The target is a Thoeris anti-defense 2-like domain-containing protein from Lactobacillaceae.

Target sequence: MTFEQALSLLKQGKKLVRQNWSGSEEYILLIAQPKFAGQPVNPYFLIKTAEAPAWSMFQPTTCDLLATDWIEVDEQ

Starting binder sequence: SEMERREIAELEQLLREAKALREEVKDAPDLADDVDDIINMIEPSIKERSDLVQSIMIATNLMDFIREQLAAKQ

Folding the sequences together gives this model.
């Protein structure tokens, strides 16, 4: 799916990954209403990876934004 | 510094909360794995005094996300 379609699912709390990621990337998610020190801050993405640090900030590249290989990760 | 001490104290509290959440999600393997990775982010951040603000932000909001996922399973 496109990133536009992926973003709609991310806003629903779904987890998405690029099919072409061949590294340690497992998925991204959207923190839609983050707080810091009790105050609202701007939304951001997180990425989970199999290597440390397992959780980090994700900033989409131009390639990621234009990609069509986004897929939803199934929760089991 | 005093700011650093406050950040470490916040992470120590978040670590206690993450361990409690780990018990709540013990029967949901996907959520349990995500919480284990939060704990493994917090512990070195405290020990090394590194990435304190980012660790607080990620841990706080990611645990809330996981709590919502757990509630949706119930």
């Amino acid at each position: 799916m496109t990133f536009e379609q992926a973003l709609s699912l991310l806003k629903q709390g779904k987890k998405l990954v690029r099919q072409n990621w061949s590294g340690s990337e497992e998925y991204i998610l959207l923190i839609a209403q983050p707080k810091f020190a009790g105050q609202p801050v701007n939304p951001y993405f997180l990425i989970k990876t199999a290597e440390a640090p397992a959780w980090s900030m994700f900033q989409p590249t131009t390639c990621d934004l234009l990609a069509t290989d986004w897929i939803e990760v199934d929760e089991q | 510094s005093e700011m650093e001490r406050r950040e470490i104290a916040e992470l120590e509290q978040l670590l206690r909360e993450a361990k409690a959440l780990r018990e709540e999600v013990k029967d949901a393997p996907d959520l349990a794995d995500d919480v284990d990775d939060i704990i493994n982010m917090i512990e070195p951040s405290i020990k090394e005094r590194s990435d304190l603000v980012q660790s607080i932000m990620i841990a706080t909001n990611l645990m809330d996300f996981i709590r919502e996922q757990l509630a949706a399973k119930q």

All structures and effects on binding described here are computed rather than measured, and may be mistaken.

## Candidate 1: I58→L and N61→Y

With I58→L and N61→Y in helix 3, the binder is predicted to bind far more weakly than the starting design, which remains the template for further mutation. In the template, I58 rests on target L46, while N61 contacts target I31 and P34 and hydrogen-bonds to target Y44 and the K35 backbone. The candidate cannot be placed reliably on the target, so its contacts offer no explanation.

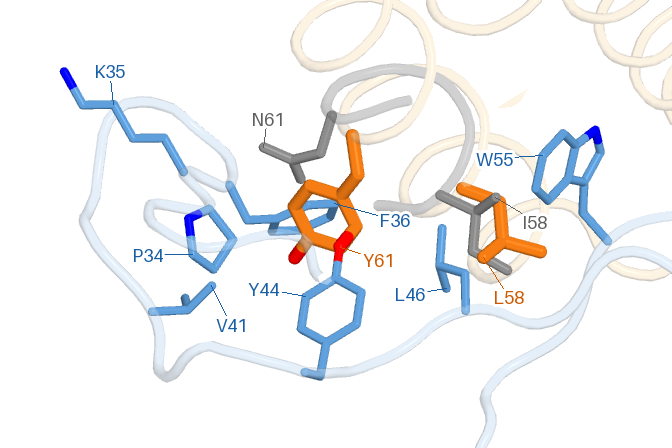
N61→Y and I58→L near target P34, Y44 and L46, with old side chains gray, new ones orange and target residues blue. Dashes in these pictures mark polar contacts in a single prediction; a bond that most other predictions lack is treated as absent in the text.

## Candidate 2: I58→G and F65→A

Combining I58→G with F65→A greatly reduces predicted binding, and neither is kept. These mutations strip helix 3 of side chains that cover target L46 and target G13, L29 and I31, respectively. Lost hydrophobic packing is a plausible cause, although no dependable model of the complex emerges.

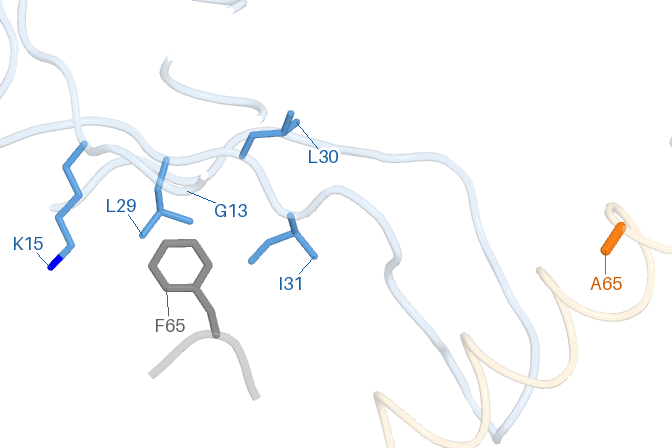
F65→A near target G13, L29 and I31, with the candidate superimposed on the template's pose.

## Candidate 3: D37→G

The helix 2 mutation D37→G gives a candidate predicted to bind far more tightly. The aspartate forms a salt bridge with target K48 and lies against target A54, whereas glycine only grazes target A54 and W55. Binder D33 also loses both its salt bridge to target K48 and its repulsive proximity to target E26. Removing the side chain may let the helix settle more comfortably against the target, outweighing the lost ion pairs. This candidate becomes the template.

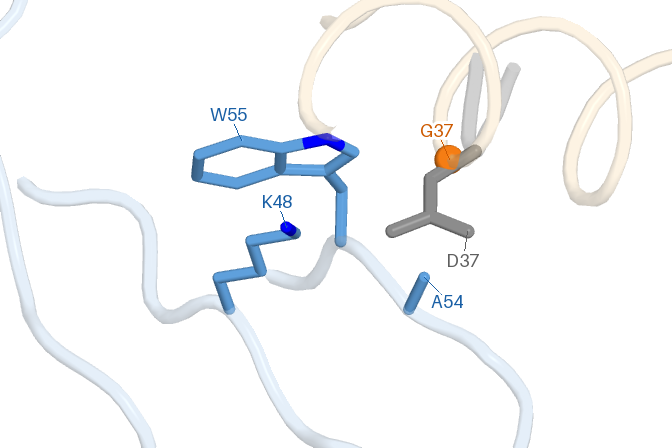
D37→G beside target K48, A54 and W55.

## Candidate 4: I58→W

On its own, I58→W is computed to be strongly unfavorable. Tryptophan retains the isoleucine's contacts with target L46, S56 and M57 and reaches target Y44, but binder N61 and the backbone of binder M57 lose their hydrogen bonds to that tyrosine. The large ring probably disturbs the neighboring fit, and the template keeps I58.

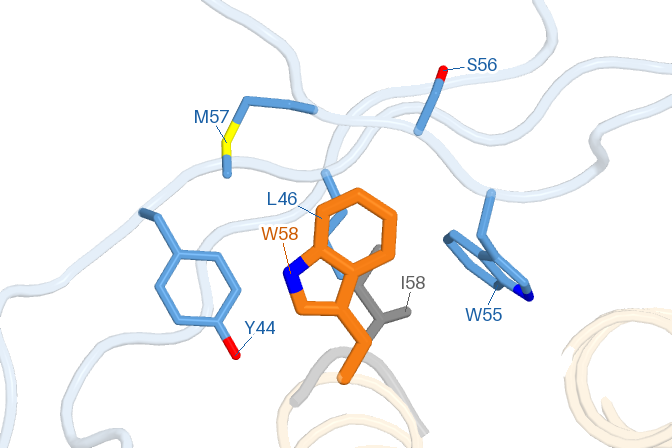
I58→W among target Y44, L46, S56 and M57.

## Candidate 5: F65→Y

Predicted binding is essentially unchanged by F65→Y in helix 3. Both rings lie across target G13, L29 and I31, and the new hydroxyl hydrogen-bonds to the G13 backbone. That bond may only repay the cost of taking the hydroxyl out of water. F65 stays.

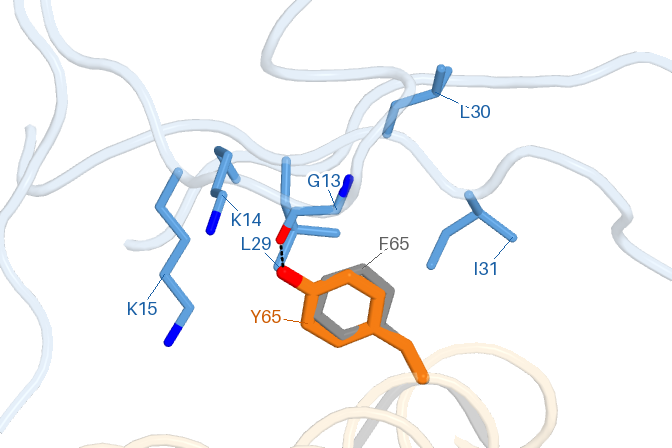
F65→Y beside target G13, L29 and I31.

## Candidate 6: E7→Q and D30→S

Together, E7→Q and D30→S improve predicted binding, and both enter the template. Binder position 7, in helix 1, makes no persistent target contact with either side chain. In helix 2, D30 sits near the similarly charged target E75, to which serine instead forms a hydrogen bond. Relief of repulsion is the likelier explanation, though neither mutation is tested alone.

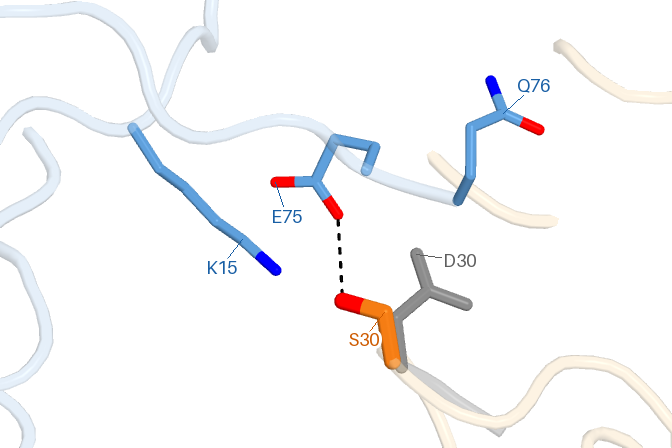
D30→S near target K15, E75 and Q76.

## Candidate 7: G37→A and V53→L

A candidate carrying G37→A and V53→L is predicted to bind more weakly and is set aside. Alanine presses against target W55, and binder D33 loses a backbone hydrogen bond with target K48. In helix 3, leucine meets target F36 just as valine does. Even a methyl group may crowd position 37, but a contribution from the leucine cannot be excluded.

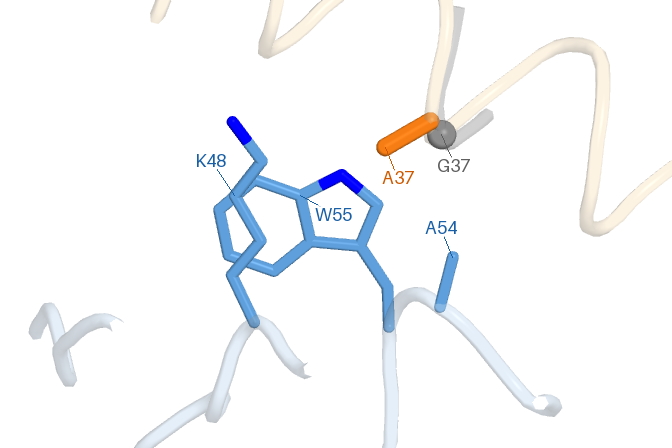
G37→A beside target K48, A54 and W55.

## Candidate 8: L62→V

Shortening a helix 3 side chain through L62→V sharply reduces predicted binding. Leucine spans target L29, L46 and W55, of which valine reaches only W55. Farther along the helix, F65 loses target I31 and Q69 loses its hydrogen bond to the target G13 backbone. Valine appears too short to fill this hydrophobic patch, and L62 is retained.

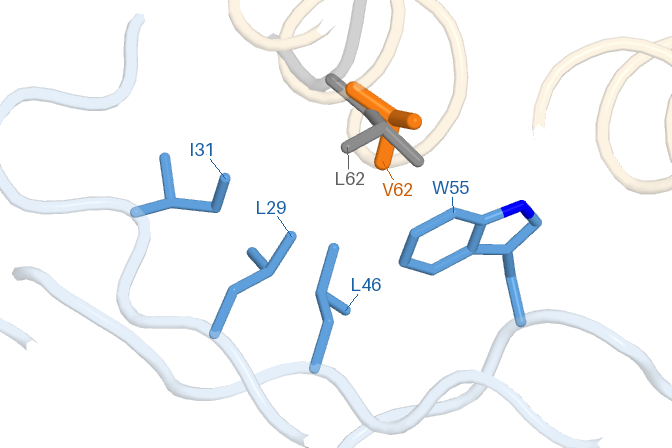
L62→V facing target L29, I31, L46 and W55.

## Candidate 9: P44→H and L70→Y

The pair P44→H and L70→Y is computed to be favorable, and both are carried forward. Unlike proline, histidine at this helix 2 position lies steadily against target A52 and P53. Binder N40 also gains contacts with target A52 and A54, including a hydrogen bond to the A54 backbone, although binder D33 and D34 lose bonds to target K48. Position 70 in helix 3 has no lasting target contact before or after. Replacing proline may regularize helix 2 and extend its contact surface, but the two effects are not separated.

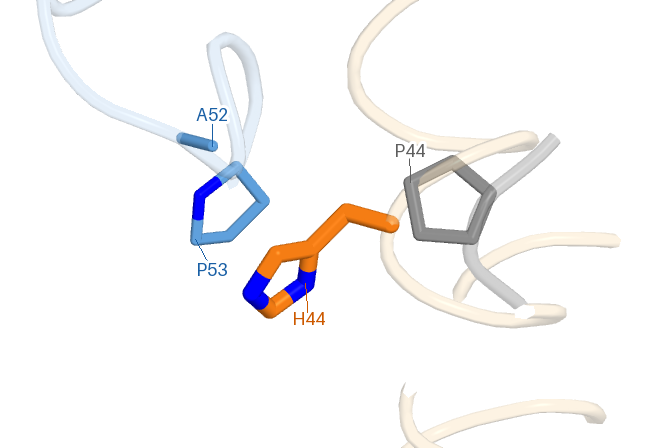
P44→H beside target A52 and P53.

## Candidate 10: S30→N

S30→N leaves predicted binding about the same. Asparagine gives up the serine's hydrogen bond to target E75 and merely brushes target E75 and Q76, while binder D33 and D34 regain their bonds to target K48. This suggests that avoiding negative charge at position 30 matters more than a particular hydrogen bond. The template keeps serine.

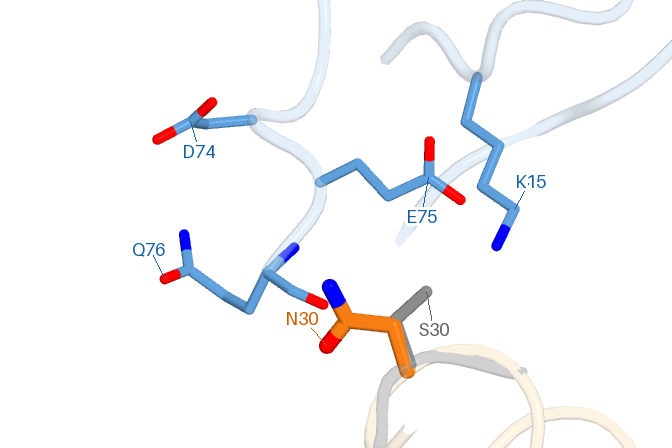
S30→N near target E75 and Q76.

## Candidate 11: P29→S

Early in helix 2, P29→S is computed to be neutral and is not adopted. Serine turns a glancing contact with target Q76 into a hydrogen bond, but a bond to this terminal, probably mobile residue may be worth little.

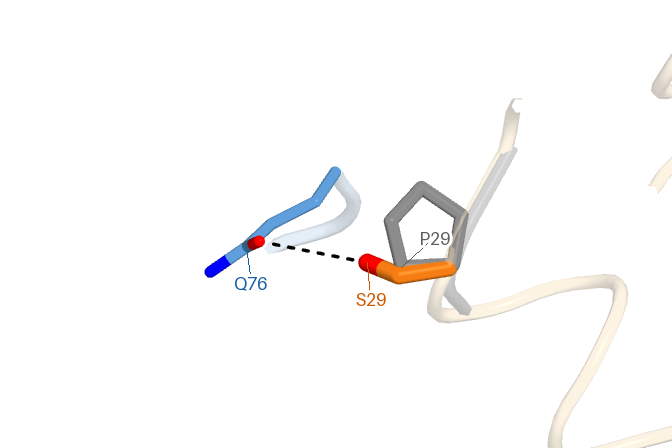
P29→S beside target Q76.

## Candidate 12: G37→F and Q54→W

Predicted binding is greatly reduced when G37→F accompanies Q54→W, so the template stands. Phenylalanine contacts target K48 and A54, while backbone hydrogen bonds are lost between binder D34 and target W55 and between binder N40 and target A54. In helix 3, tryptophan keeps the glutamine's contact with target M57 and adds target S56. The ring at position 37 may wedge helix 2 out of place, though either mutation could contribute.

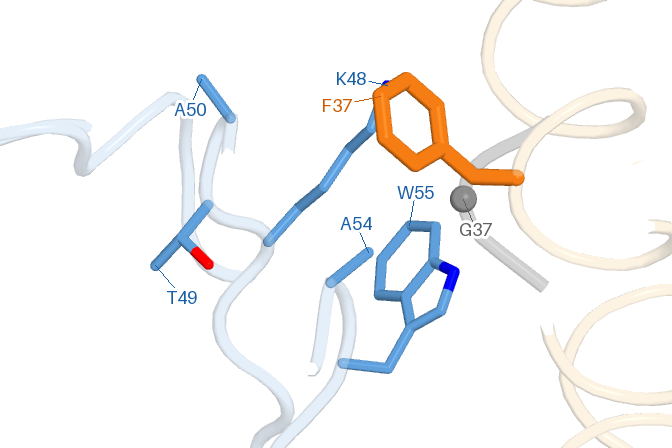
G37→F among target K48, A54 and W55.

## Candidate 13: D33→S and F65→I

With D33→S and F65→I, the binder is predicted to bind about as tightly as the template. Serine hydrogen-bonds to target K48, which the aspartate scarcely contacts, and binder D34 recovers its salt bridge to that lysine. Isoleucine retains only target I31 of the phenylalanine's partners, and binder L62 loses target L46. Polar gains in helix 2 may offset poorer packing in helix 3. Neither mutation is kept.

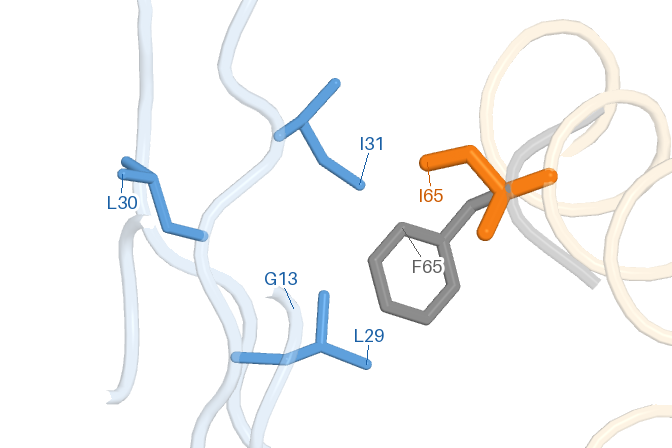
F65→I near target G13, L29 and I31.

## Candidate 14: D34→F and L62→M

The combination of D34→F and L62→M is computed to be highly unfavorable and is discarded. Phenylalanine preserves the aspartate's contacts with target W55 and leans on target K15 and L29, but cannot reproduce its salt bridge to K15 or its hydrogen bond to target Y27. Methionine keeps target L46 and W55 but loses target L29, and packing by binder N61 and F65 also thins. Both the polar and the hydrophobic losses could matter.

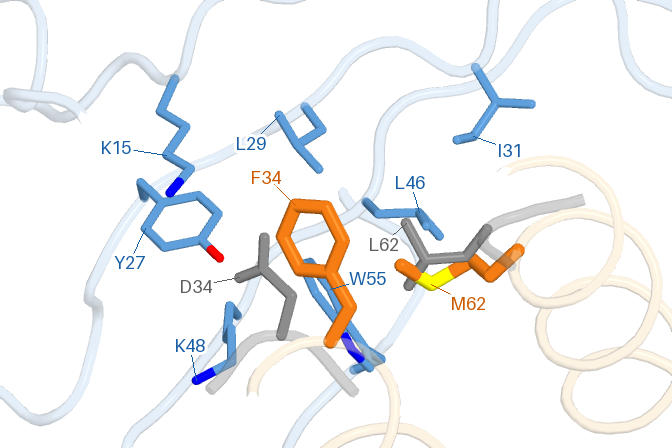
D34→F and L62→M near target K15, Y27, L29, L46 and W55.

## Candidate 15: M41→F and I58→F

Introducing M41→F and I58→F yields a design predicted to bind much more weakly, leaving the template as it is. In helix 2, F41 keeps the methionine's contact with target W55 but loses target P53. F58 exchanges target S56 for target Y44, and binder N61 loses its hydrogen bond to that tyrosine. The resemblance to I58→W suggests that aromatic rings fit position 58 poorly, although F41 may share responsibility.

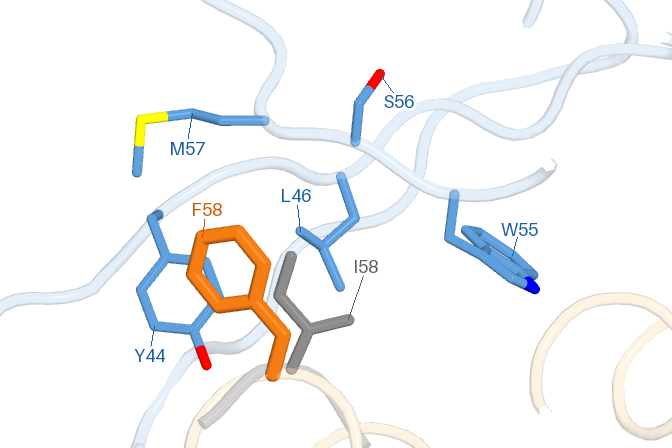
I58→F among target Y44, L46, S56 and M57.

## Candidate 16: H44→L

After H44→L, predicted binding is effectively unchanged. Leucine covers target A52 and P53 as histidine does, which implies that this site needs no chemistry specific to the imidazole ring. Histidine remains in the template.

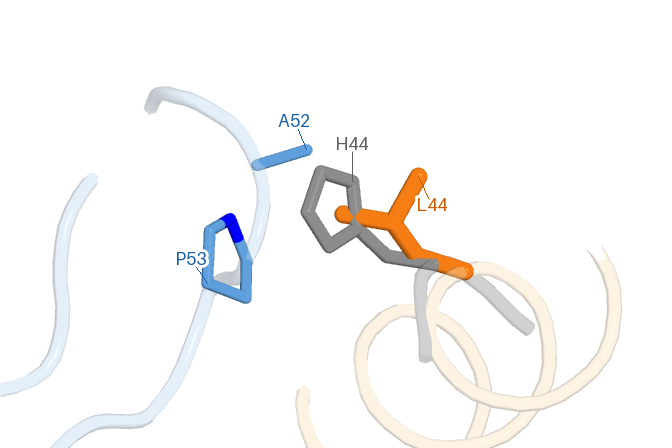
H44→L beside target A52 and P53.

## Candidate 17: D33→S and Q54→E

Pairing D33→S with Q54→E is computed to be neutral, and neither is carried forward. Serine again hydrogen-bonds to target K48, with binder D34 regaining its salt bridge there, while glutamate rests on target M57 as glutamine does. Additional bonds to this lysine seem to bring little net benefit.

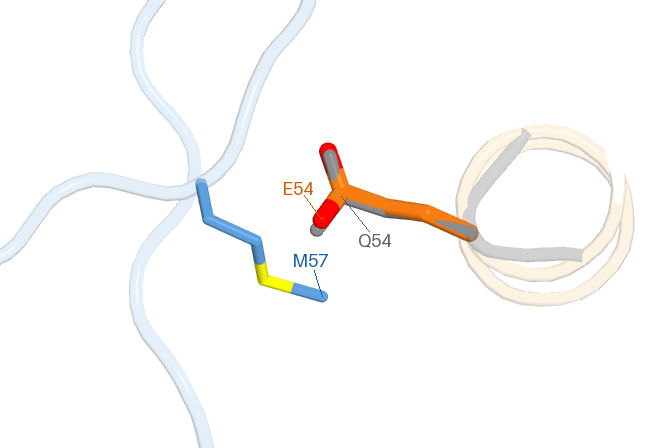
Q54→E beside target M57.

## Candidate 18: A28→L and N40→Y

Mutations A28→L and N40→Y make no appreciable difference to predicted binding and are not retained. Leucine, in a binder loop, loses the alanine's faint contact with target Q76. Tyrosine still covers target A52 and A54 but lacks the asparagine's hydrogen bond, and binder H44 loses target P53. New salt bridges from binder D34 and K73 to target K48 and E75, respectively, may compensate.

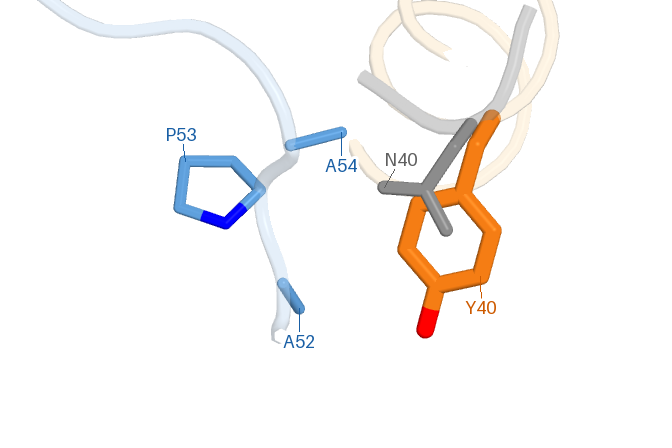
N40→Y near target A52, P53 and A54.

## Candidate 19: G37→Y

The single mutation G37→Y strongly reduces predicted binding, and glycine stays. Tyrosine makes fuller contact with target A54 and W55, but binder D34 loses its bonds to target K15 and Y27, and binder S30 its bond to target E75. Gains elsewhere, including helix 3 contacts with target F36 and V41, do not make up the difference. Bulk at position 37 apparently displaces helix 2 from its polar partners.

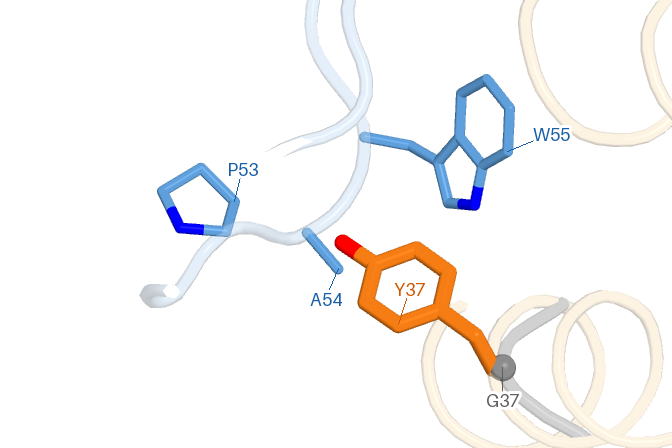
G37→Y near target P53, A54 and W55, with the template superimposed on the candidate's pose.

## What the predictions favor

The best design overall is candidate 9, which carries E7→Q, D30→S, D37→G, P44→H and L70→Y. It is predicted to bind far more tightly than the starting design, through a confidently modelled interface.

Final binder sequence: SEMERRQIAELEQLLREAKALREEVKDAPSLADDVDGIINMIEHSIKERSDLVQSIMIATNLMDFIREQYAAKQ

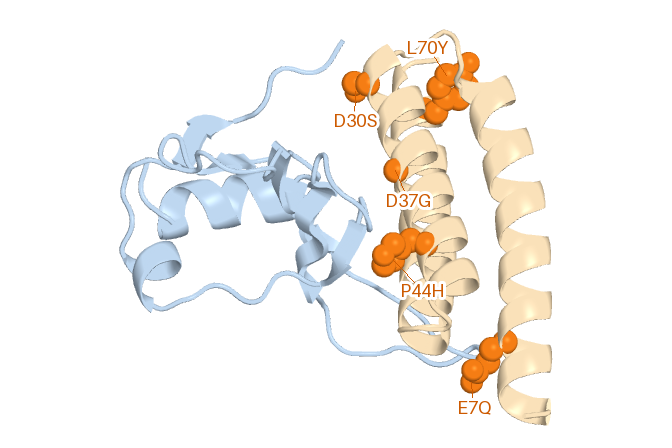
The final complex, with the target pale blue, the binder pale orange and side chains that differ from the start as orange spheres.

Along binder helix 3, the predictions favor closely fitted hydrophobic side chains over the target's strands: isoleucine at 58 against target L46, S56 and M57, and leucine at 62 across target L29, L46 and W55. Binder position 65 accepts phenylalanine or tyrosine. Binder N61 and Q69 add hydrogen bonds on either side, while binder V53 and M57 cover target F36.

Along helix 2, they favor glycine at 37, opposite target A54 and W55. Paired mutations more tentatively support aspartate at 34 for target K15 and Y27, a neutral polar residue at 30 beside target E75, and histidine or leucine in place of proline at 44.

Extra hydrogen bonds at the periphery and salt bridges to target K48 bring little predicted gain. The features to avoid, according to the models, are negative charge facing target E75, an aromatic ring at binder position 58, a shortened side chain at 62 and added bulk at 37.